Binding a minibinder to the DNA polymerase III chi subunit

A tryptophan on a helix is the most distinctive residue of this site on the chi subunit of DNA polymerase III from Gammaproteobacteria. Acidic side chains precede it along the helix, and nearby loops supply a phenylalanine, prolines and another glutamate. The binder is a 72-residue minibinder. All structures here are computed models, and every effect on binding is predicted from them rather than measured.

Target sequence: MSSATFFLMPDEAEDEQNRLICDKIAQLYRKHKKLRVWARNQQQAEALDELLWQQPSDAFIPHNLHGEGPATGAPVEFCWPEADAVKNRPGYALFNLAEEIPVQAQQSQQLYDIVPADDNGKKTARERYKHYRARGCQMQTEPLTSEQK

Starting binder sequence: SRRARIQYRARTFLRLYFPGFDPDRIRRLVDGDEYFQTPAEFVAQFPPPKSAGLQRRLEDVAADLVRLKRER

Structure prediction before any mutation:
């Protein structure tokens, strides 16, 4: 059974949003053990990759940036639009942060996405929601908050 | 504990990115049972990583482990 969960982003600065995203990545890693994060762009992927390396608050999360690490991938892998030579990762959950759903989302049965706080972001998120629903995913929406561990 | 978290990161990183390296030696290096005094001495024991990012992380691990040895 496929699922798609949307997280409602708070209206915060990019640095705080990325911190909240890293907290969610940690939660999703503990749940699925294999997670691919499709960042908005390469700059965000690099920022999240570094944030995870610098955040030893609970436990280290094995991760890599696309193009680094082993050919079989790390448990958490960061990609972005226009990254080349992206390998297939069957069995990975996918957390999309990009405006368009990557074609690689077809490989995943557990999908995660965001609803940006701005009106344009909400508009494009509705189109991604329709895409997941048309695919037959069970749809869920919940807030992304800083209160969660 | 802080020591345990530092050792966990080191062990996990090294096993993931140096799969051909002897896992018993990784354990001894991380647990402080094998000799090295400086981060450079630790780093020299591994083949060079294929990216600057992985090299920096190997250096971070080395610095952490040297710091743990000095705190004993």
């Amino acid at each position: 059974m496929s699922s798609a969960t949307f997280f409602l982003m708070p209206d915060e600065a990019e640095d705080e949003q990325n911190r909240l995203i890293c907290d969610k990545i940690a939660q999703l890693y503990r749940k699925h053990k294999k997670l691919r994060v499709w960042a908005r762009n390469q700059q965000q992927a690099e920022a999240l990759d570094e944030l995870l390396w610098q955040q030893p608050s609970d436990a280290f999360i094995p991760h890599n940036l696309h193009g680094e690490g082993p050919a079989t991938g790390a448990p958490v892998e960061f990609c972005w639009p226009e990254a080349d030579a992206v390998k297939n990762r069957p069995g990975y959950a996918l957390f999309n942060l990009a405006e368009e759903i990557p074609v690689q989302a077809q490989q995943s049965q557990q999908l995660y996405d965001i609803v940006p706080a701005d009106d344009n972001g909400k508009k494009t998120a509705r189109e991604r929601y329709k895409h997941y629903r048309a695919r037959g995913c069970q749809m869920q929406t919940e807030p992304l908050t800083s209160e969660q561990k | 504990s802080r020591r345990a978290r530092i050792q966990y990161r080191a062990r996990t990183f090294l096993r993931l990115y140096f799969p051909g390296f002897d896992p018993d030696r990784i354990r001894r290096l991380v647990d402080g049972d094998e000799y090295f005094q400086t981060p450079a001495e630790f780093v020299a024991q591994f083949p060079p990583p294929k990216s600057a990012g992985l090299q920096r992380r190997l250096e971070d691990v080395a610095a952490d482990l040297v710091r743990l040895k000095r705190e004993r």

At the start, the binder's first helix sets Tyr8 and Thr12 against target Phe60, Arg9 and Phe13 against target Trp53, and Leu16 and Tyr17 against the loop around target Pro70. Its fourth helix also meets Trp53, through Arg57, Asp60 and Val61. Each step is compared with the baseline, the best design up to that point.

Step 1 is Gly53Arg, and predicted affinity for the target improves. Binder position 53, not to be confused with target Trp53, lies in the fourth helix, where glycine makes no lasting contact. Arginine reaches the acidic patch and forms salt bridges with target Glu46, Asp49 and Glu68. A long, positive side chain among these carboxylates probably explains the gain, and replacing glycine may also steady the helix. The mutation enters the baseline.

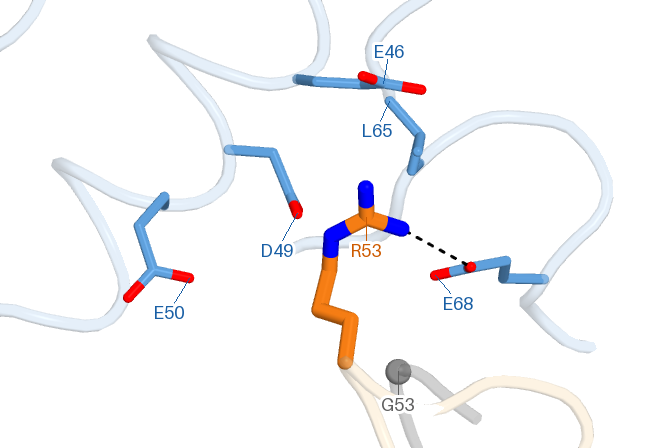
Gly53Arg is shown with the old residue in gray, the new side chain in orange, and target Glu46, Asp49, Glu50, Leu65 and Glu68 in blue. The close-ups each come from a single predicted structure, whose polar contacts are dashed; the text counts only contacts that most of the models share.

Step 2, Arg53His/Arg57Met, gives a large loss in computed affinity. Binder His53 hydrogen bonds to target Asp49 and touches Leu65, but the arginine's salt bridges are gone. One turn along, Met57 still rests on target Trp53 while giving up the bridges to Asp49 and Glu50. Binder Arg56 picks up Glu50, apparently too little to replace the lost charge pairing. The blame cannot be divided between the mutations, and neither is kept.

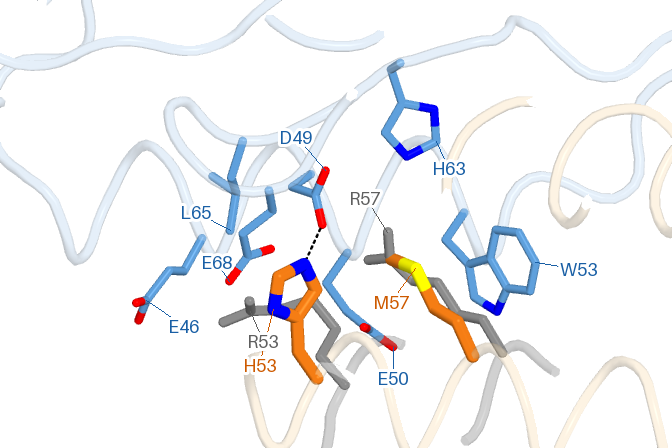
Arg53His/Arg57Met is shown with target Glu46, Asp49, Glu50, Trp53, Leu65 and Glu68.

In step 3, the Thr12Ala variant is predicted to bind about as well as the baseline. Threonine in the first helix touches target Phe60 and Pro62, whereas alanine reaches only Phe60. The contact with the proline therefore seems to add little. The baseline keeps Thr12.

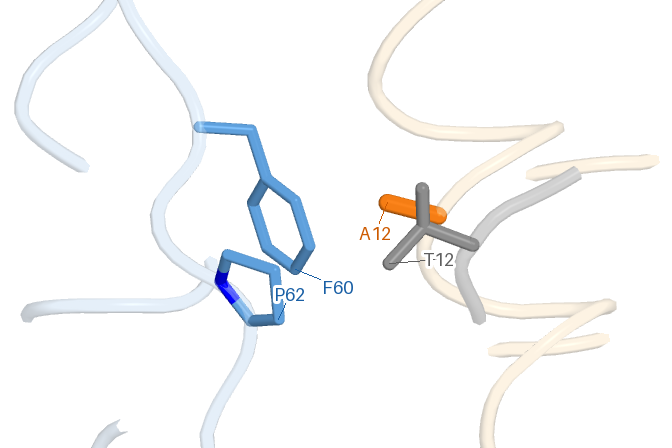
Thr12Ala is shown beside target Phe60 and Pro62.

Step 4, Arg9Ile, is likely to be detrimental to binding. Both side chains lie against target Trp53 and Phe60, but isoleucine cannot donate arginine's hydrogen bond to the Trp53 backbone. Binder Asp60 also loses its hydrogen bond to Trp53, while binder Arg5 leaves target Asp58 and bonds to the backbone of Pro56, Ser57 and Ala59. These new bonds do not appear to make up for those lost at the tryptophan, and the mutation is dropped.

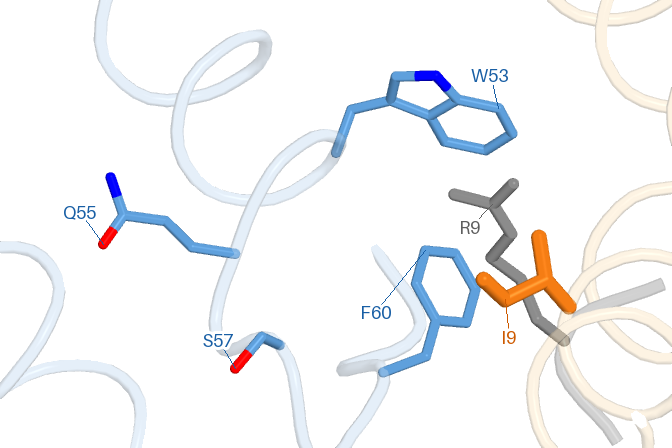
Arg9Ile is shown with target Trp53, Gln55, Ser57 and Phe60.

In step 5, Arg5Ala/Arg9Lys pushes predicted binding upward. Both positions are in the first helix. Ala5 touches target Asp58 as arginine did, and Lys9 preserves the hydrogen bond to the Trp53 backbone along with the packing against Trp53 and Phe60. The unchanged contacts do not explain the gain, and neither mutation can be credited alone. Both are carried forward.

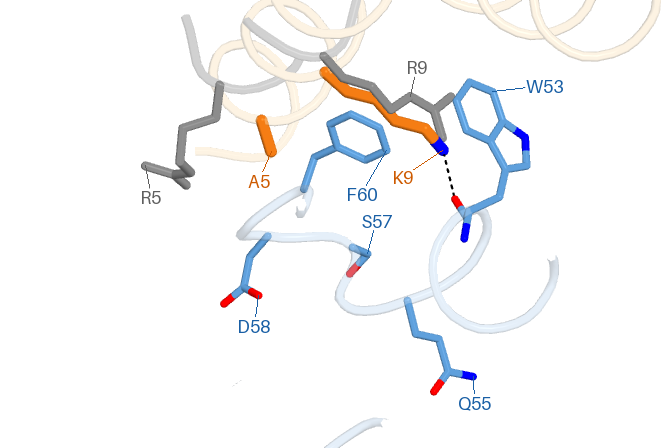
Arg5Ala/Arg9Lys is shown with target Trp53, Ser57, Asp58 and Phe60.

After step 6, Phe13Val/Arg53Trp, predicted affinity is sharply reduced. In the baseline, binder Phe13 lies against target Trp53 and binder Arg53 pairs with the acidic patch. The variant cannot be placed reliably on the target, so its contacts are unknown. A smaller side chain at 13 and a bulky, uncharged one at 53 are both plausible causes. The baseline stands.

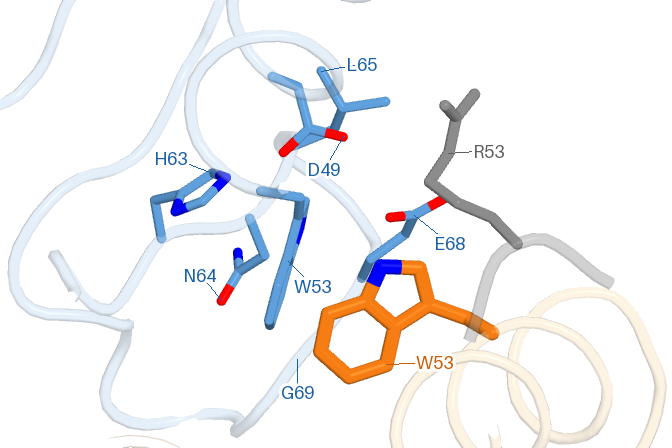
The Arg53Trp mutation of this pair is shown with target Asp49, Trp53, His63, Leu65 and Glu68.

Step 7, Arg56Leu/Arg57Leu, brings a large loss in modelled affinity. Before the change, binder Arg56 only grazes target Glu50, while Arg57 bridges to Asp49 and Glu50 and leans on Trp53. The variant's position on the target is too uncertain to read contacts from. Removing positive charge opposite an acidic helix is a likely cause, though this pair does not separate the two positions. Both arginines stay.

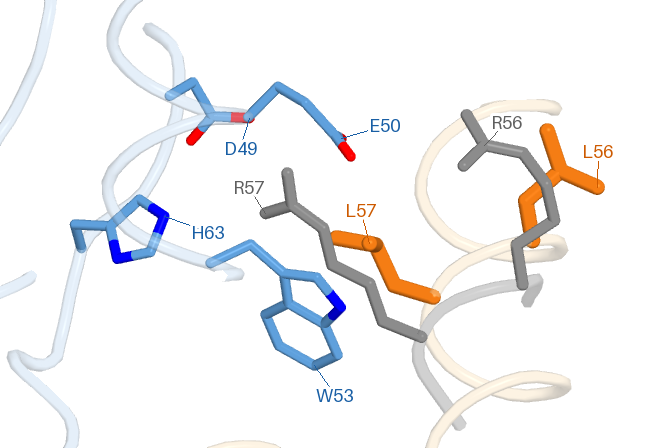
Arg56Leu/Arg57Leu is shown with target Asp49, Glu50, Trp53 and His63.

In step 8, the Tyr17Ala variant is predicted to bind far better than the baseline. The tyrosine, in the first helix, hydrogen bonds to the backbone of target His63 and touches Asn64, Glu68 and Gly69. Alanine has no persistent contact, but others appear: binder Leu16 reaches target Pro62, binder Pro19 meets target Pro70, and binder Lys50 bonds to the backbone of target Gly69. The bulky ring may have been holding the surfaces apart despite its own contacts. Ala17 joins the baseline.

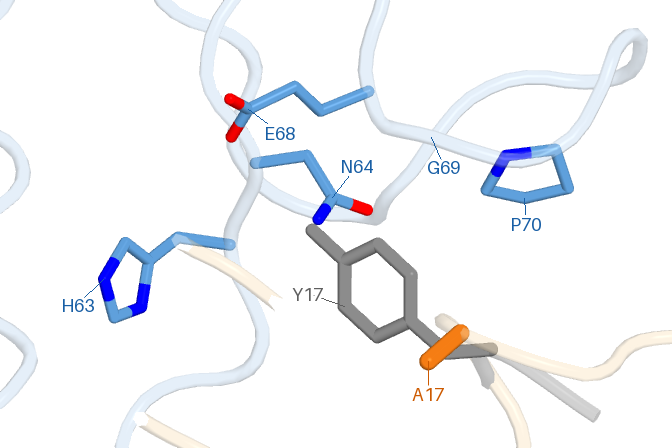
Tyr17Ala is shown with target His63, Asn64, Glu68, Gly69 and Pro70.

Step 9, Val61Leu, is expected to be strongly detrimental to binding. Either residue sits against target Trp53 from the fourth helix, so the contacts alone do not account for the loss. Possibly the longer leucine fits poorly in a space suited to compact, branched valine. Val61 is retained.

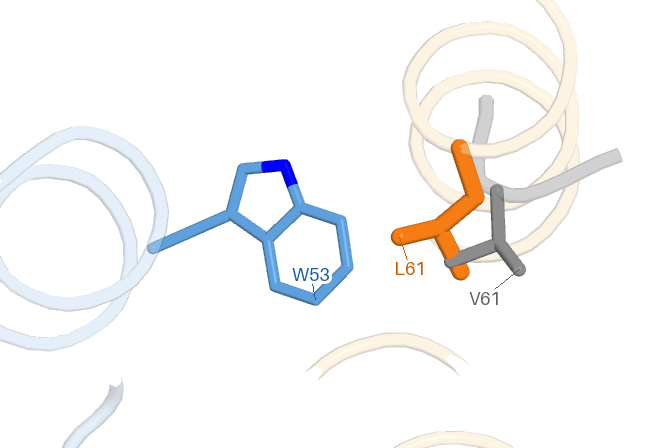
Val61Leu is shown beside target Trp53.

In step 10, Arg57Leu drives predicted binding steeply downward. Leucine maintains contact with target Trp53 but cannot form the salt bridges to Asp49 and Glu50, and binder Arg53 also loses target Glu46. A new bridge from binder Arg56 to Glu50 and a hydrogen bond from binder Asp60 to Trp53 do not rescue it. This single mutation suggests that hydrophobic contact is not enough at position 57, and it is not kept.

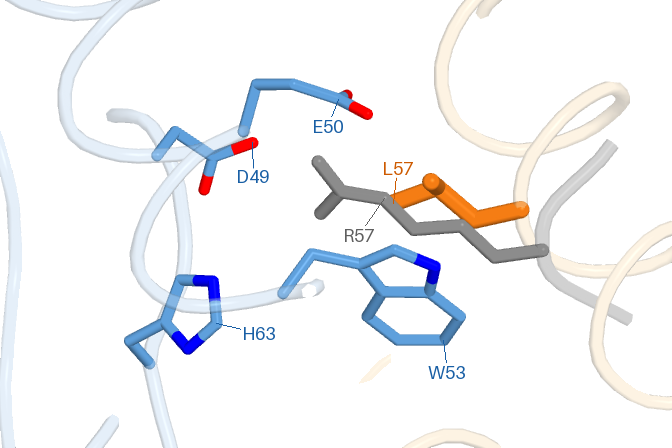
Arg57Leu is shown with target Asp49, Glu50, Trp53 and His63.

After step 11, Tyr8Phe, computed affinity is essentially unchanged. Both rings rest on target Phe60 from the first helix, so the hydroxyl looks dispensable. Binder Ala5 loses touch with target Asp58 at no evident cost. Tyr8 remains in the baseline.

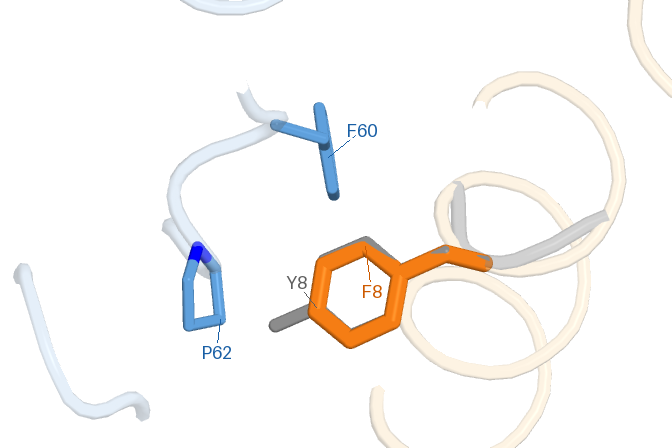
Tyr8Phe is shown beside target Phe60 and Pro62.

Step 12, Leu16Pro, produces a large loss in predicted affinity. Leucine spans a nonpolar surface made of target Pro62, Pro70 and Ala74, while proline touches only Gly69 and Pro70. Binder Pro19 and Lys50 lose their hold on that target loop, although binder Arg57 gains a bond to the target Asp49 backbone and binder Asp60 engages Trp53. Proline lacks a backbone amide hydrogen, so it may distort the first helix as well as covering less surface. Leu16 stays.

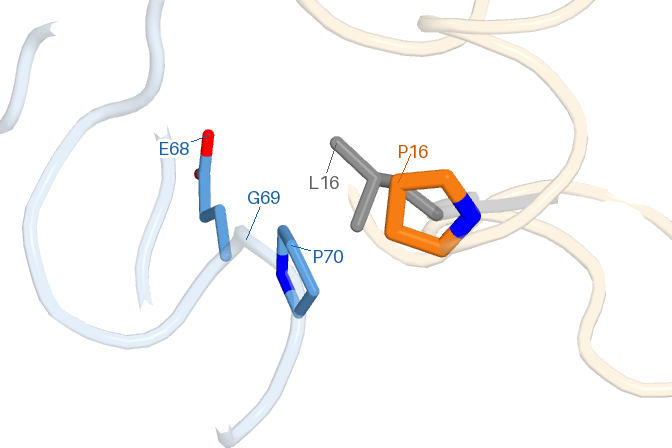
Leu16Pro is shown with target Glu68, Gly69 and Pro70, with the old binder laid onto the new pose.

In step 13, the Lys50Arg/Ser51Arg variant is predicted to bind far worse than the baseline. In this binder loop, Arg50 still touches target Glu68 but lacks lysine's bond to the Gly69 backbone. Ser51 hydrogen bonds to Glu68, whereas Arg51 finds no stable partner. Binder Leu54 also loses Glu68 and binder Arg53 loses Glu46, while binder Ala5, Tyr8 and Pro19 gain contacts with target Ala59, Pro62 and Gly69, respectively. Local fit seems to matter more here than added positive charge, though either mutation could be responsible. Both are dropped.

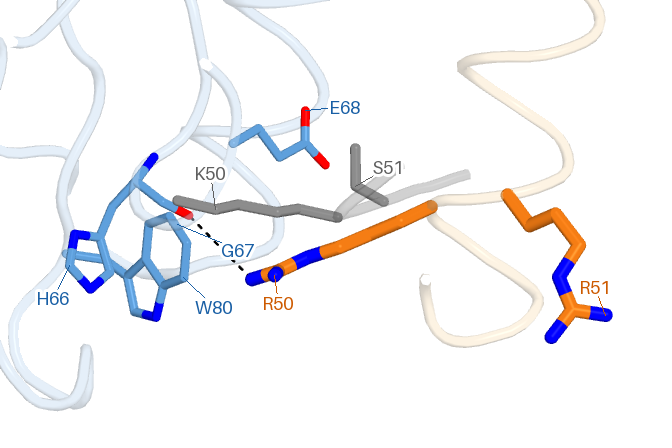
Lys50Arg/Ser51Arg is shown with target His66, Gly67, Glu68 and Trp80, with the old binder superposed on the new pose.

In step 14, Asp60Ser leaves predicted binding about where it was. In the baseline this fourth-helix aspartate only brushes target Trp53, and serine makes no consistent contact, so there is probably little to lose. The baseline keeps Asp60.

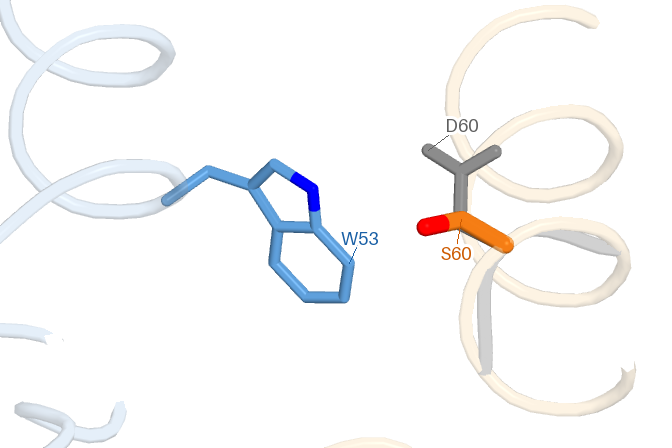
Asp60Ser is shown beside target Trp53.

After step 15, Phe13Tyr, modelled affinity is about the same. Tyrosine lies against target Trp53 as phenylalanine does, and binder Asp60 gains a hydrogen bond to that tryptophan without clear benefit. The position appears to accept either ring, and Phe13 is retained.

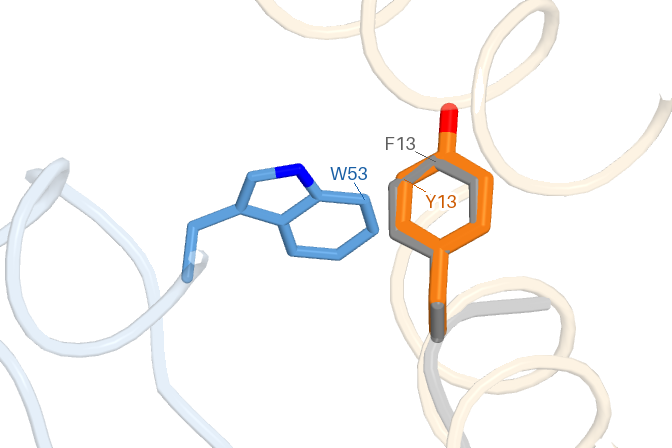
Phe13Tyr is shown beside target Trp53.

Step 16, Arg57Tyr, yields no clear change in predicted affinity. Tyrosine gives up the salt bridges but hydrogen bonds to target Asp49 and stays against Trp53. Binder Arg53 shifts a bridge from Asp49 to Glu50 and packs against Glu46, and binder Arg56 also pairs with Glu50. Set beside leucine, this suggests that position 57 can do without a charge if it keeps a polar link to Asp49 while its neighbors engage the acids. The baseline keeps Arg57.

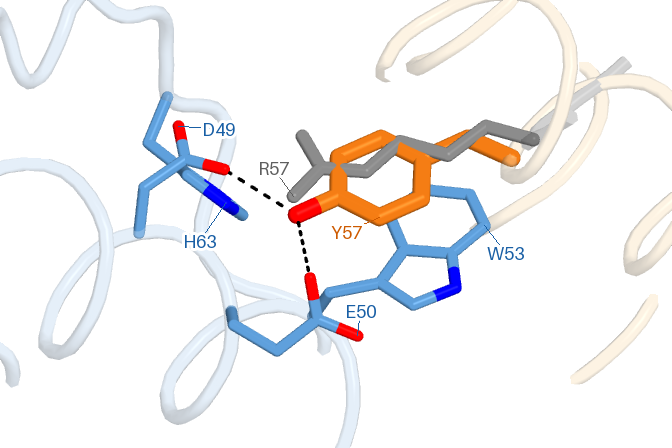
Arg57Tyr is shown with target Asp49, Glu50, Trp53 and His63.

The best design of the series carries Arg5Ala/Arg9Lys/Tyr17Ala/Gly53Arg. It is predicted to bind far better than the start, and its interface is modelled with confidence.

Final binder sequence: SRRAAIQYKARTFLRLAFPGFDPDRIRRLVDGDEYFQTPAEFVAQFPPPKSARLQRRLEDVAADLVRLKRER

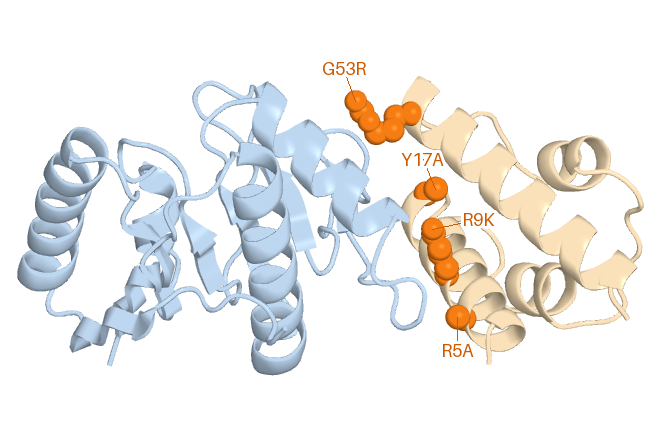
The whole final complex is shown with the target in pale blue, the binder in pale orange and the side chains that differ from the start as orange spheres.

The predictions favor a binder that surrounds target Trp53 and meets the neighboring acids with positive or hydrogen-bonding groups. Around the tryptophan, that means a long hydrogen-bond donor such as lysine at binder position 9, a ring such as phenylalanine or tyrosine at 13, and valine at 61. Facing the acids, it means arginine at 53, and arginine or tyrosine at 57 to reach both Asp49 and Trp53. Along the target loop that holds Glu68 and Pro70, the models prefer leucine at binder position 16, a small residue at 17, and the Lys50 and Ser51 pair. Binder positions 8, 12 and 60 tolerate the modest changes tried.

The predictions argue against purely hydrophobic replacements at 9 or 57, proline at 16, tyrosine at 17, leucine at 61, and arginines at 50 and 51 together. They favor positive charge where it can reach the target's acidic helix, and side chains compact enough elsewhere to let the two surfaces close.